# Questions for a Nanobody Facing a WGR Domain-Containing Protein

The target is a WGR domain-containing protein from Fructobacillus, possibly one domain of it: MANEADIRAIVQTIEPLFKKLHNTLYEIILVDIEKKQTINVFFEWGRIGHATISRQVKAVSYRSEQEKASFLKALKAKTPLPISWQ

The binder is a nanobody, numbered sequentially along the chain, and its starting design is: QVQLVESGGGLVQPGGSLRLSCAASGSISSIYATGWYRQAPGEQRESVASMTGDGDIKYADSVKGRFTISRDNAKNTVALQMNSLKPEDTAVYYCHAMLERGDFYFRYWGQGTQVTVSS

Predicted starting complex, target first:
């Protein structure tokens, strides 16, 4: 339930940033801040071989490793973008 | 503008150790996150070890207990101590740093350093 609203917010926030420019890679980057039990979600883009630019699009709290895994699975189901942990 | 340069790669026998170093030119005082990725031929890159600016550390399960990430702010360096190396650790290792600039974050990558674990 909480994951569904968070997933929708992530997808909706990314949409206006996803310009689909030529020779540009787009990716979702997850940063797990374990001491805060929070995943900071970034949308990252950049030309191949150059520094990349990103914006944080959501911070998602979790209470267990199971919730973290469930969030990742749900996010993968709702976006074709590559997803990587930091 | 930041440039990252890796060093310390090489050929080592299984069970050996290597220490990778990543030197940054420019200021990294606003660092949000830094770490090491690796990529073997025919595989996707994977995060090996990462550290946030306030010191939260994460490791890939495959390297826990064998690898240690550390940072020396005075020297502008990030290091990866790799112990008990296995052939499956063979890859090009990349350091990276993610810096906060207003509402945006910029991630810089090193050129990579080859680590080969083979008898």

Every structure and every change in binding described here is a computational model's prediction; none of it has been observed in an experiment.

## 1. Arg107Lys with Tyr108Phe

The starting design is the first running best. Two neighbors in CDR3, the third binding loop, change together: Arg107Lys keeps a positive charge in a different shape, and Tyr108Phe removes a hydroxyl. Does the interface notice?

Prediction: the pair is computed to be unfavorable, by a plain margin, so the starting design remains the running best. The modelled contacts do not say why. Lys107 keeps Arg107's salt bridge with the target's Glu44, its hydrogen bond to Gln86 and the backbone pairing with Thr52. Phe108 still rests against the target's Ala51, as Tyr108 does, and the binder's Tyr105 even gains contact with Ser54. A contact list can look intact while the prediction falls, and since the two substitutions arrive together, neither can be blamed alone.

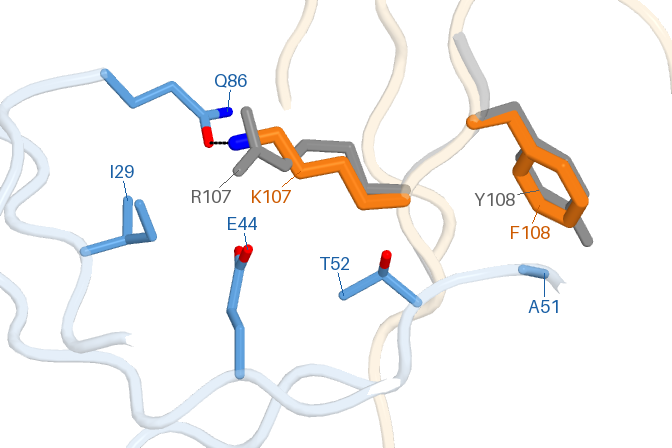
Arg107Lys and Tyr108Phe, with the old side chains in gray, the new ones in orange, and target residues including Glu44, Ala51, Thr52 and Gln86 in blue. Only one of the repeated predictions is pictured each time, with dashes for its possible hydrogen bonds; the text goes by what most predictions agree on, which may be fewer bonds.

## 2. Asp56Trp with His96Thr

Now consider two loops at once. In CDR2, Asp56Trp trades a small acid for the largest aromatic side chain; in CDR3, His96Thr trades a ring for a small polar group. What becomes of the running best?

Prediction: this design is computed to be unfavorable, again plainly, and it is not carried forward. In the running best, Asp56 lies against the target's Ile33 and Lys35, and its side chain hydrogen-bonds to the backbone of Glu34 and Lys35. His96 contacts Gln86 and hydrogen-bonds to it. With both substitutions, the model finds no placement reliable enough to read new contacts from. Tryptophan's bulk may be hard to fit where a small side chain sat, but that is an inference, and His96Thr could share the cost.

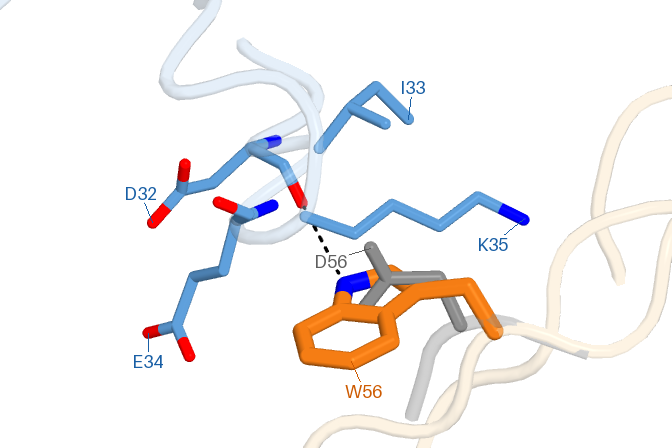
Asp56Trp, shown near the target's Asp32, Ile33, Glu34 and Lys35.

## 3. Asp56Tyr

What if CDR2 position 56 changes alone, to an aromatic that carries a hydroxyl? The substitution is Asp56Tyr.

Prediction: strongly unfavorable is the computed verdict, and the running best stands. Asp56 starts with the same contacts to Ile33, Glu34 and Lys35 described above; for Tyr56 the model offers no trustworthy placement, so its contacts remain unknown. This time nothing else changes, so the predicted loss belongs to this substitution. The likeliest simple reason is size: a large ring replaces a compact side chain at a spot where the binder already sits close to the target.

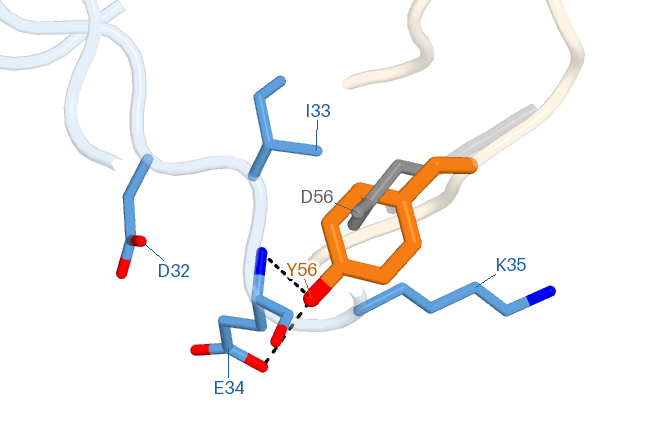
Asp56Tyr, shown near the target's Asp32, Ile33, Glu34 and Lys35.

## 4. Phe104Tyr

Turn to CDR3. Phe104Tyr keeps the aromatic ring and adds one hydroxyl. Can so small an edit matter?

Prediction: it is computed to be favorable, by a plain margin, and the design with Tyr104 becomes the running best. Phe104 lies against the target's Trp45, Ile53 and Arg55, and Tyr104 touches the same three residues. The ring's role is therefore preserved, and the contacts show no new partner for the hydroxyl. They do not explain the gain.

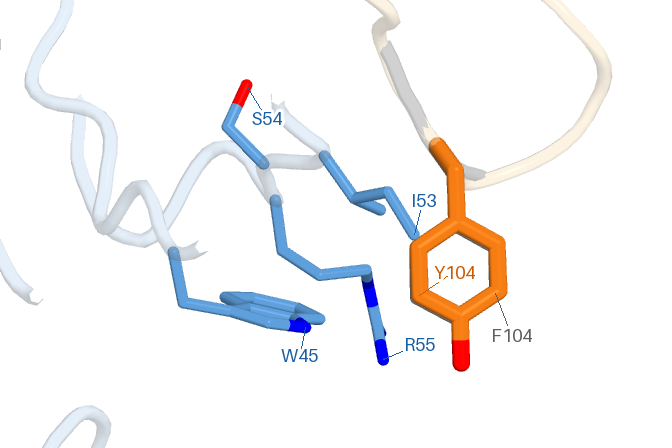
Phe104Tyr, shown near the target's Trp45, Ile53, Ser54 and Arg55.

## 5. Thr52Pro with Tyr104Phe

Suppose position 104 goes back to phenylalanine while CDR2 receives a proline: Thr52Pro with Tyr104Phe. How does the pair compare with the running best?

Prediction: the pair is computed to be strongly unfavorable, and Tyr104 stays in the running best. Before the change, Thr52 only grazes the target's Ile33, while Tyr104 lies against Trp45, Ile53 and Arg55. Afterward, neither new side chain has a dependable modelled position. Tyr104Phe alone would simply restore the starting design, whose interface the model can place, so suspicion falls on Thr52Pro. Proline is rigid and may disturb the loop, though the pair does not prove it.

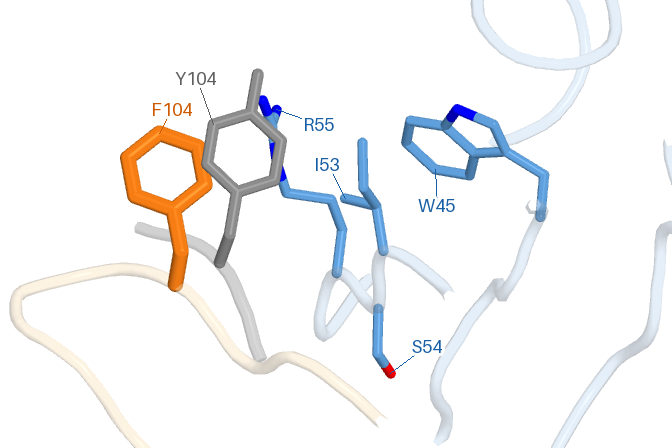
Tyr104Phe, shown near the target's Trp45, Ile53, Ser54 and Arg55.

## 6. Ser30Gly with Glu100Pro

What about residues away from the contact surface? Ser30Gly, in CDR1, removes a small polar side chain; Glu100Pro, in CDR3, replaces a flexible acid with a rigid ring.

Prediction: a large gain. The pair is computed to be strongly favorable, and both substitutions enter the running best. Neither Ser30 nor Glu100 has a lasting contact with the target, and neither do Gly30 and Pro100. Elsewhere, contacts actually thin out: Asp56 no longer rests firmly on Ile33 and Lys35, and His96 loses its packing against Gln86. Direct contacts therefore cannot explain the improvement. A change in loop flexibility is one possibility, but the model does not show it, and the credit cannot be divided between the two.

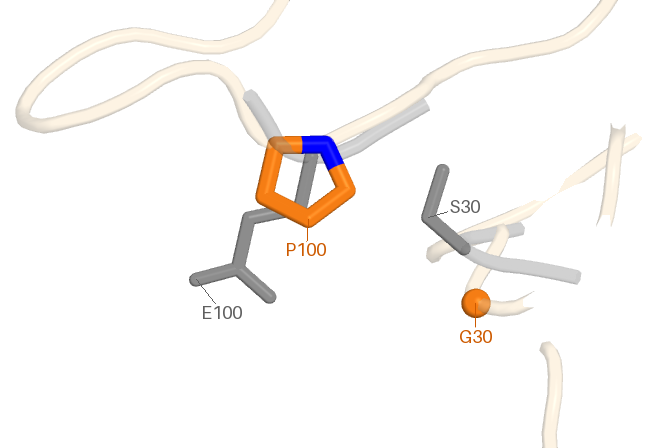
Ser30Gly and Glu100Pro, with no target residue close enough to be drawn.

## 7. Ala33Ser

Position 33, in CDR1, holds a small alanine. Does adding a hydroxyl, through Ala33Ser, improve on the running best?

Prediction: the substitution is computed to be neutral, and the running best keeps Ala33. Alanine has only a light touch on the target's Gln86, whereas Ser33 forms a hydrogen bond to it. A new hydrogen bond is not automatically a gain; its benefit may be offset by the cost of pulling polar groups away from water.

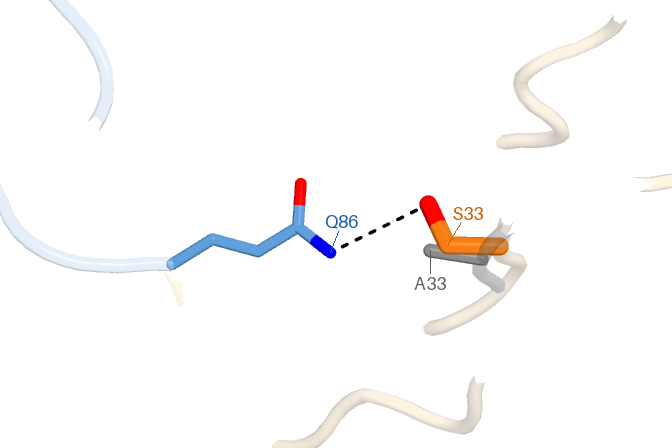
Ala33Ser, shown beside the target's Gln86.

## 8. Ala33Thr with Tyr104Phe

Would a slightly larger hydroxyl-bearing residue do more? Ala33Thr is tried together with a return to phenylalanine in CDR3, Tyr104Phe.

Prediction: computed to be neither favorable nor unfavorable, this design leaves the running best in place. Thr33 hydrogen-bonds to the target's Gln86, which Ala33 merely brushes. Phe104 holds on to Trp45, Ile53 and Arg55, just as Tyr104 does. Asp56 regains contact with Lys35 but gives up its hydrogen bond to the backbone of Glu34. Small gains and losses may cancel here, but the pairing hides what each substitution contributes.

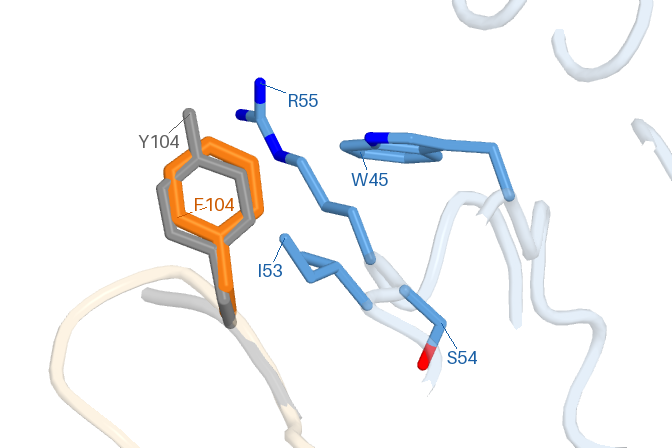
Tyr104Phe, shown near the target's Trp45, Ile53, Ser54 and Arg55.

## 9. Ile31Leu with Tyr104Phe

Ile31Leu, in CDR1, swaps one greasy side chain for another of the same size. Joined again to Tyr104Phe, does it shift the balance?

Prediction: the result is computed to be about level with the running best, which does not change. Neither Ile31 nor Leu31 keeps a steady contact with the target, and position 104 touches Trp45, Ile53 and Arg55 with either aromatic. The modest change in shape at position 31 fits a neutral result. The tyrosine hydroxyl at 104, which comes with a gain in the starting design, shows no clear advantage in this pairing.

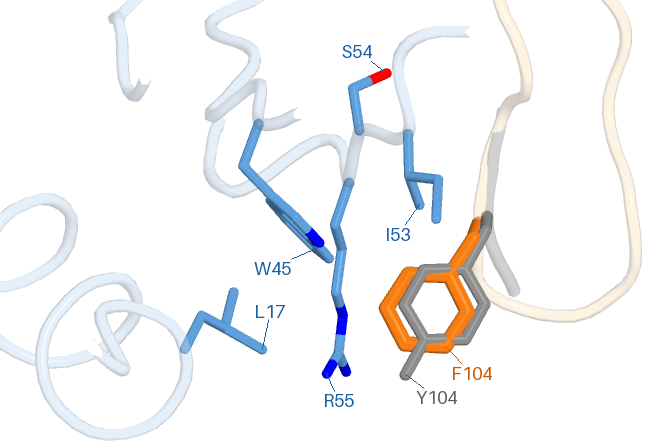
Tyr104Phe, shown near target residues including Trp45, Ile53, Ser54 and Arg55.

## 10. Ser50Gly

How much can one small side chain in CDR2 be worth? Ser50Gly removes it entirely.

Prediction: this substitution is computed to be unfavorable, plainly so, and Ser50 stays in the running best. Ser50 lies against the target's Gln86; Gly50 has no steady contact with the target at all. The natural inference is that the lost side-chain contact matters, even though serine is small.

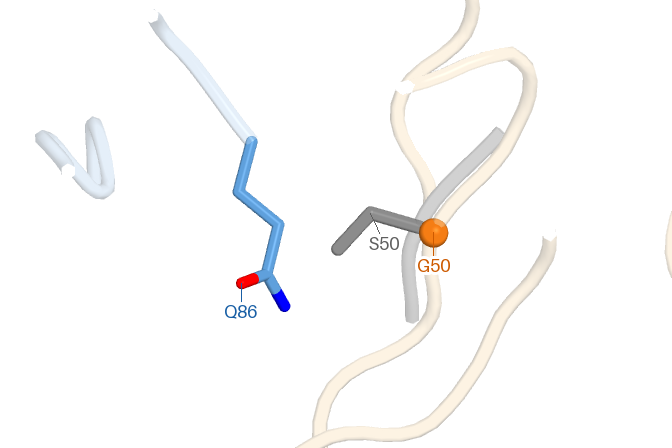
Ser50Gly, shown beside the target's Gln86.

## 11. Ala33Asp with Tyr105Arg

Next, charge comes into two loops. Ala33Asp places an acid in CDR1, and Tyr105Arg replaces a CDR3 aromatic with a long, positively charged chain. Can the running best absorb both?

Prediction: strongly unfavorable, as computed, so neither substitution is kept. Ala33 touches Gln86 lightly, while Tyr105 lies against the target's Phe42 and pairs backbone to backbone with Ser54. Once both residues change, the model cannot position them with confidence. Arginine lacks the aromatic ring that Tyr105 sets against Phe42, a plausible source of trouble, but Asp33 may contribute as well.

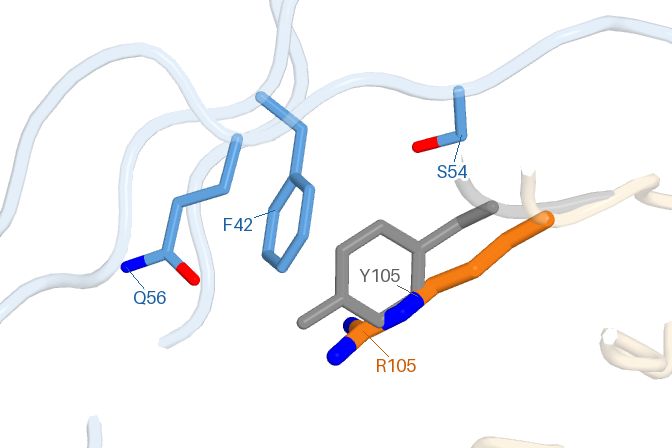
Tyr105Arg, shown near the target's Phe42, Ser54 and Gln56.

## 12. Tyr32Phe with Tyr104Arg

Two tyrosines are next. In CDR1, Tyr32Phe removes only a hydroxyl; in CDR3, Tyr104Arg gives up the aromatic ring for a positive charge. What does the model make of the pair?

Prediction: the design is computed to be strongly unfavorable and is set aside. In the running best, Tyr32 sits against the target's Val31 and Phe42 and hydrogen-bonds to Asn40, while Tyr104 covers Trp45, Ile53 and Arg55. No reliable arrangement emerges for the replacements. One likely difficulty is the arginine, which brings positive charge close to the target's own Arg55, though this pair cannot separate the two effects.

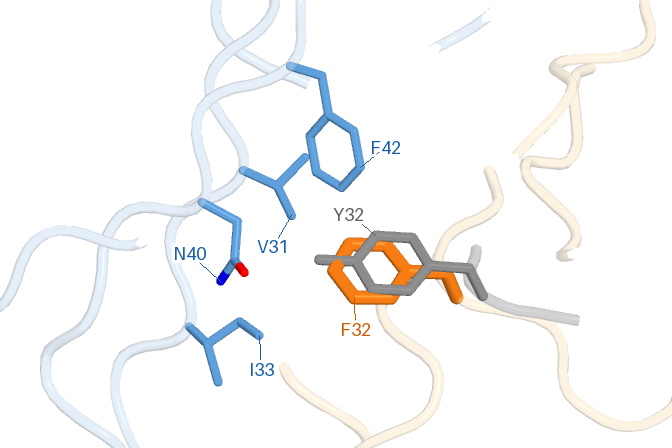
Tyr32Phe, shown near the target's Val31, Ile33, Asn40 and Phe42.

## 13. Phe106Val

Is a bigger greasy side chain always better? Phe106Val, in CDR3, puts the question by trading an aromatic ring for a much smaller group.

Prediction: the smaller residue is computed to be favorable, by a plain margin, and Val106 joins the running best. Phe106 lies against the target's Ile53; Val106 only skims Ala51 and Thr52. Tyr104 also loses its contact with Trp45. On contacts alone one would expect a loss, so they do not account for the gain. Valine's smaller size may ease crowding, but that remains a guess.

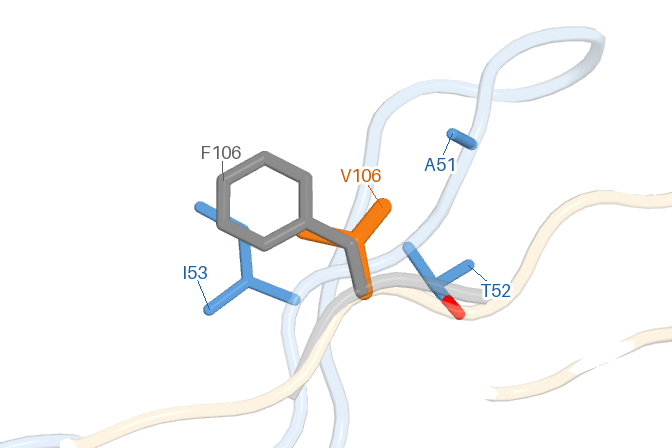
Phe106Val, shown near the target's Ala51, Thr52 and Ile53.

## 14. Ala33Val

Return to CDR1 position 33, this time with a larger, purely greasy side chain. What does Ala33Val do?

Prediction: no meaningful change is computed, favorable or unfavorable, and Ala33 remains in the running best. Where alanine barely reaches Gln86, Val33 lies against both Val31 and Gln86 of the target. Around it, the binder's Tyr37 gains a hydrogen bond to Gln86, Lys58 gains contact with Gln86, and Arg107 gains contact with Glu44, while Ser47 loses its packing on Gln86. The extra contacts bring no predicted benefit, and the model does not reveal what offsets them.

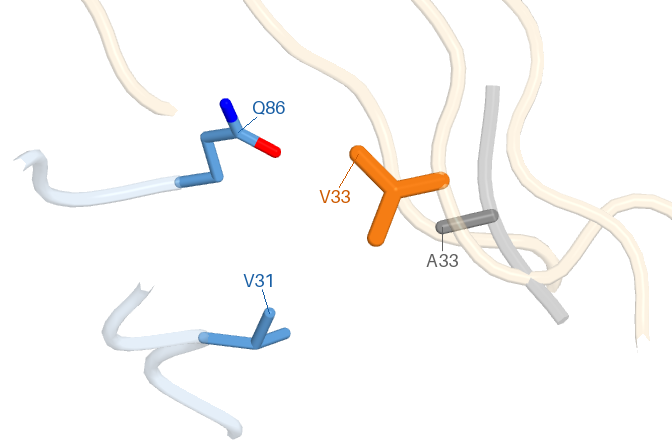
Ala33Val, shown beside the target's Val31 and Gln86.

## 15. Tyr32Phe

Now Tyr32Phe stands alone in CDR1. With the ring retained, is the hydroxyl worth keeping?

Prediction: its removal is computed to be plainly unfavorable, so Tyr32 stays. Tyrosine touches Val31 and Phe42 and hydrogen-bonds to the target's Asn40. Phe32 keeps its contact with Phe42 but loses the hydrogen bond and the packing on Val31. The simplest inference is that this spot rewards a side chain both aromatic and polar: the ring suits the greasy neighbors, and the hydroxyl suits Asn40.

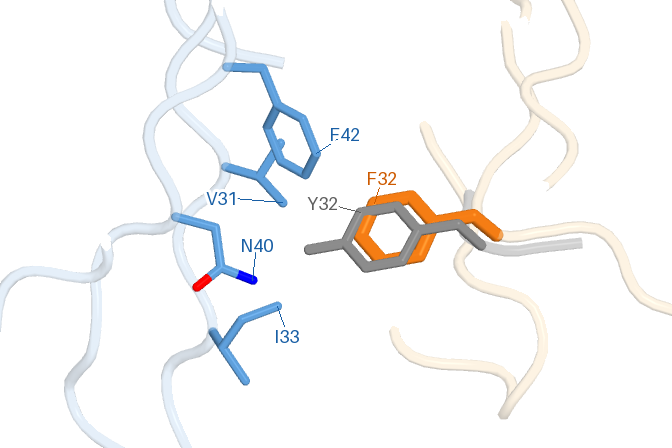
Tyr32Phe, shown near the target's Val31, Ile33, Asn40 and Phe42.

## 16. Asp56Ser

CDR2 position 56 returns with a small, uncharged candidate. Does Asp56Ser miss the acid's negative charge?

Prediction: the exchange is computed to be neutral, and the running best retains Asp56. By this stage Asp56 makes only light contact with the target's Asp32, Ile33, Glu34 and Lys35; Ser56 lightly touches Lys35 alone. With so little contact at stake, a small change is unsurprising. The charge seems dispensable here, which makes bulk the better explanation for tyrosine's poor showing at this position.

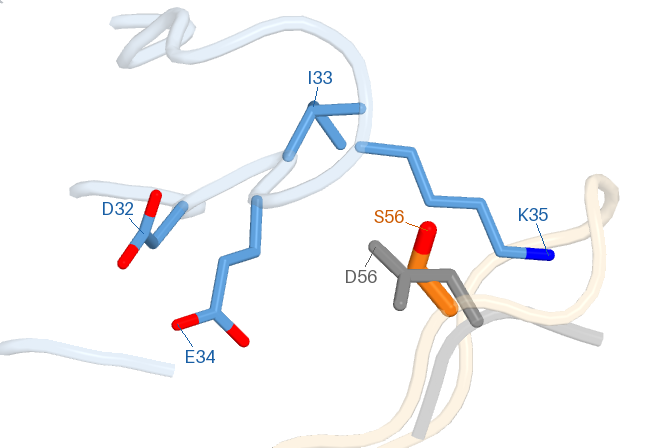
Asp56Ser, shown near the target's Asp32, Ile33, Glu34 and Lys35.

## 17. Tyr32His

Last, Tyr32His gives CDR1 a smaller, more polar ring. Can it stand in for tyrosine?

Prediction: the substitution is computed to be strongly unfavorable, and Tyr32 is kept. The contacts with Val31 and Phe42 and the hydrogen bond to Asn40 all disappear, and His32 finds no steady partner on the target. A plausible reason is that histidine is too small and too polar to replace tyrosine against these greasy residues.

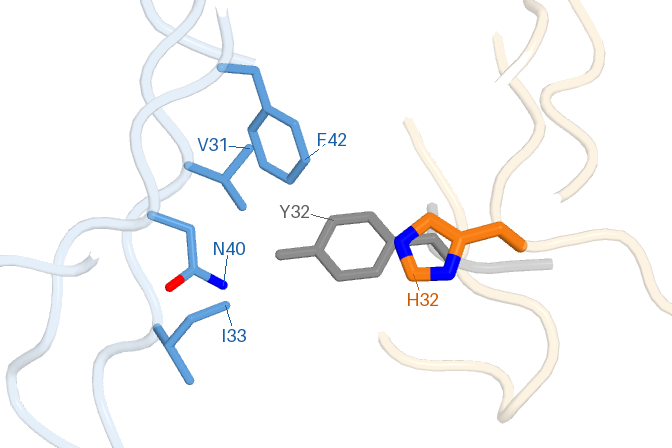
Tyr32His, shown near the target's Val31, Ile33, Asn40 and Phe42.

The overall best is therefore the design carrying Ser30Gly, Glu100Pro, Phe104Tyr and Phe106Val, computed to be strongly favorable relative to the starting design: QVQLVESGGGLVQPGGSLRLSCAASGSISGIYATGWYRQAPGEQRESVASMTGDGDIKYADSVKGRFTISRDNAKNTVALQMNSLKPEDTAVYYCHAMLPRGDYYVRYWGQGTQVTVSS

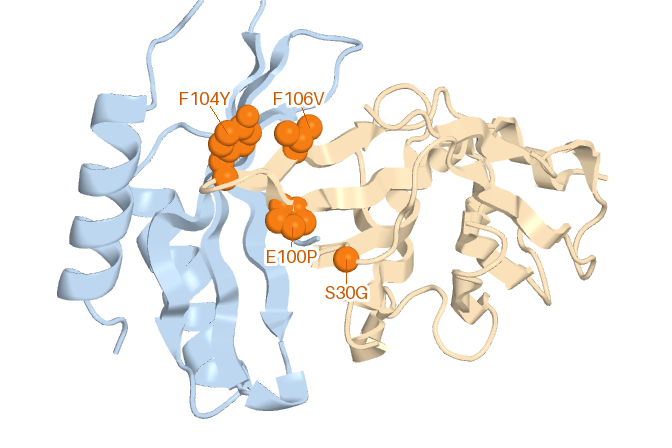
The whole final complex, with the target in pale blue, the binder in pale orange, and the side chains that differ from the start as orange spheres.

## What this target wants from a binder

The predictions favor a tyrosine at position 32 above all. Its ring meets the target's Val31 and Phe42 while its hydroxyl reaches Asn40; phenylalanine alone is predicted to be worse, and histidine much worse. They also favor a small side chain that can touch Gln86 at position 50, where serine outperforms glycine.

In CDR3, an aromatic at position 104 suits the patch around Ile53 and Arg55. Tyrosine is the safer choice, although its edge over phenylalanine is clear only in the starting design. Tyr105 lies against Phe42, and arginine at either 104 or 105 appears only in strongly unfavorable pairs, so it is best avoided without being proven at fault. At 106, valine is favored over phenylalanine.

Charge matters where it meets its opposite. In the final model, Arg107 faces Glu44, Lys58 faces Asp32 and Glu34, Asp54 faces Lys35, and Arg45 faces Glu27. Of these, only Arg107 is tested, and only alongside a neighbor, so keeping them is a sensible default, not a demonstrated need.

Position 56 calls for something small: serine matches aspartate, while tyrosine is strongly unfavorable. Position 33 tolerates serine or valine without gain, and aspartate there is suspect but not isolated. Proline at 52 is also best avoided, with the same doubt. Finally, the Ser30Gly and Glu100Pro pair suggests looking beyond direct contacts, since a large predicted gain can come from residues that do not touch the target.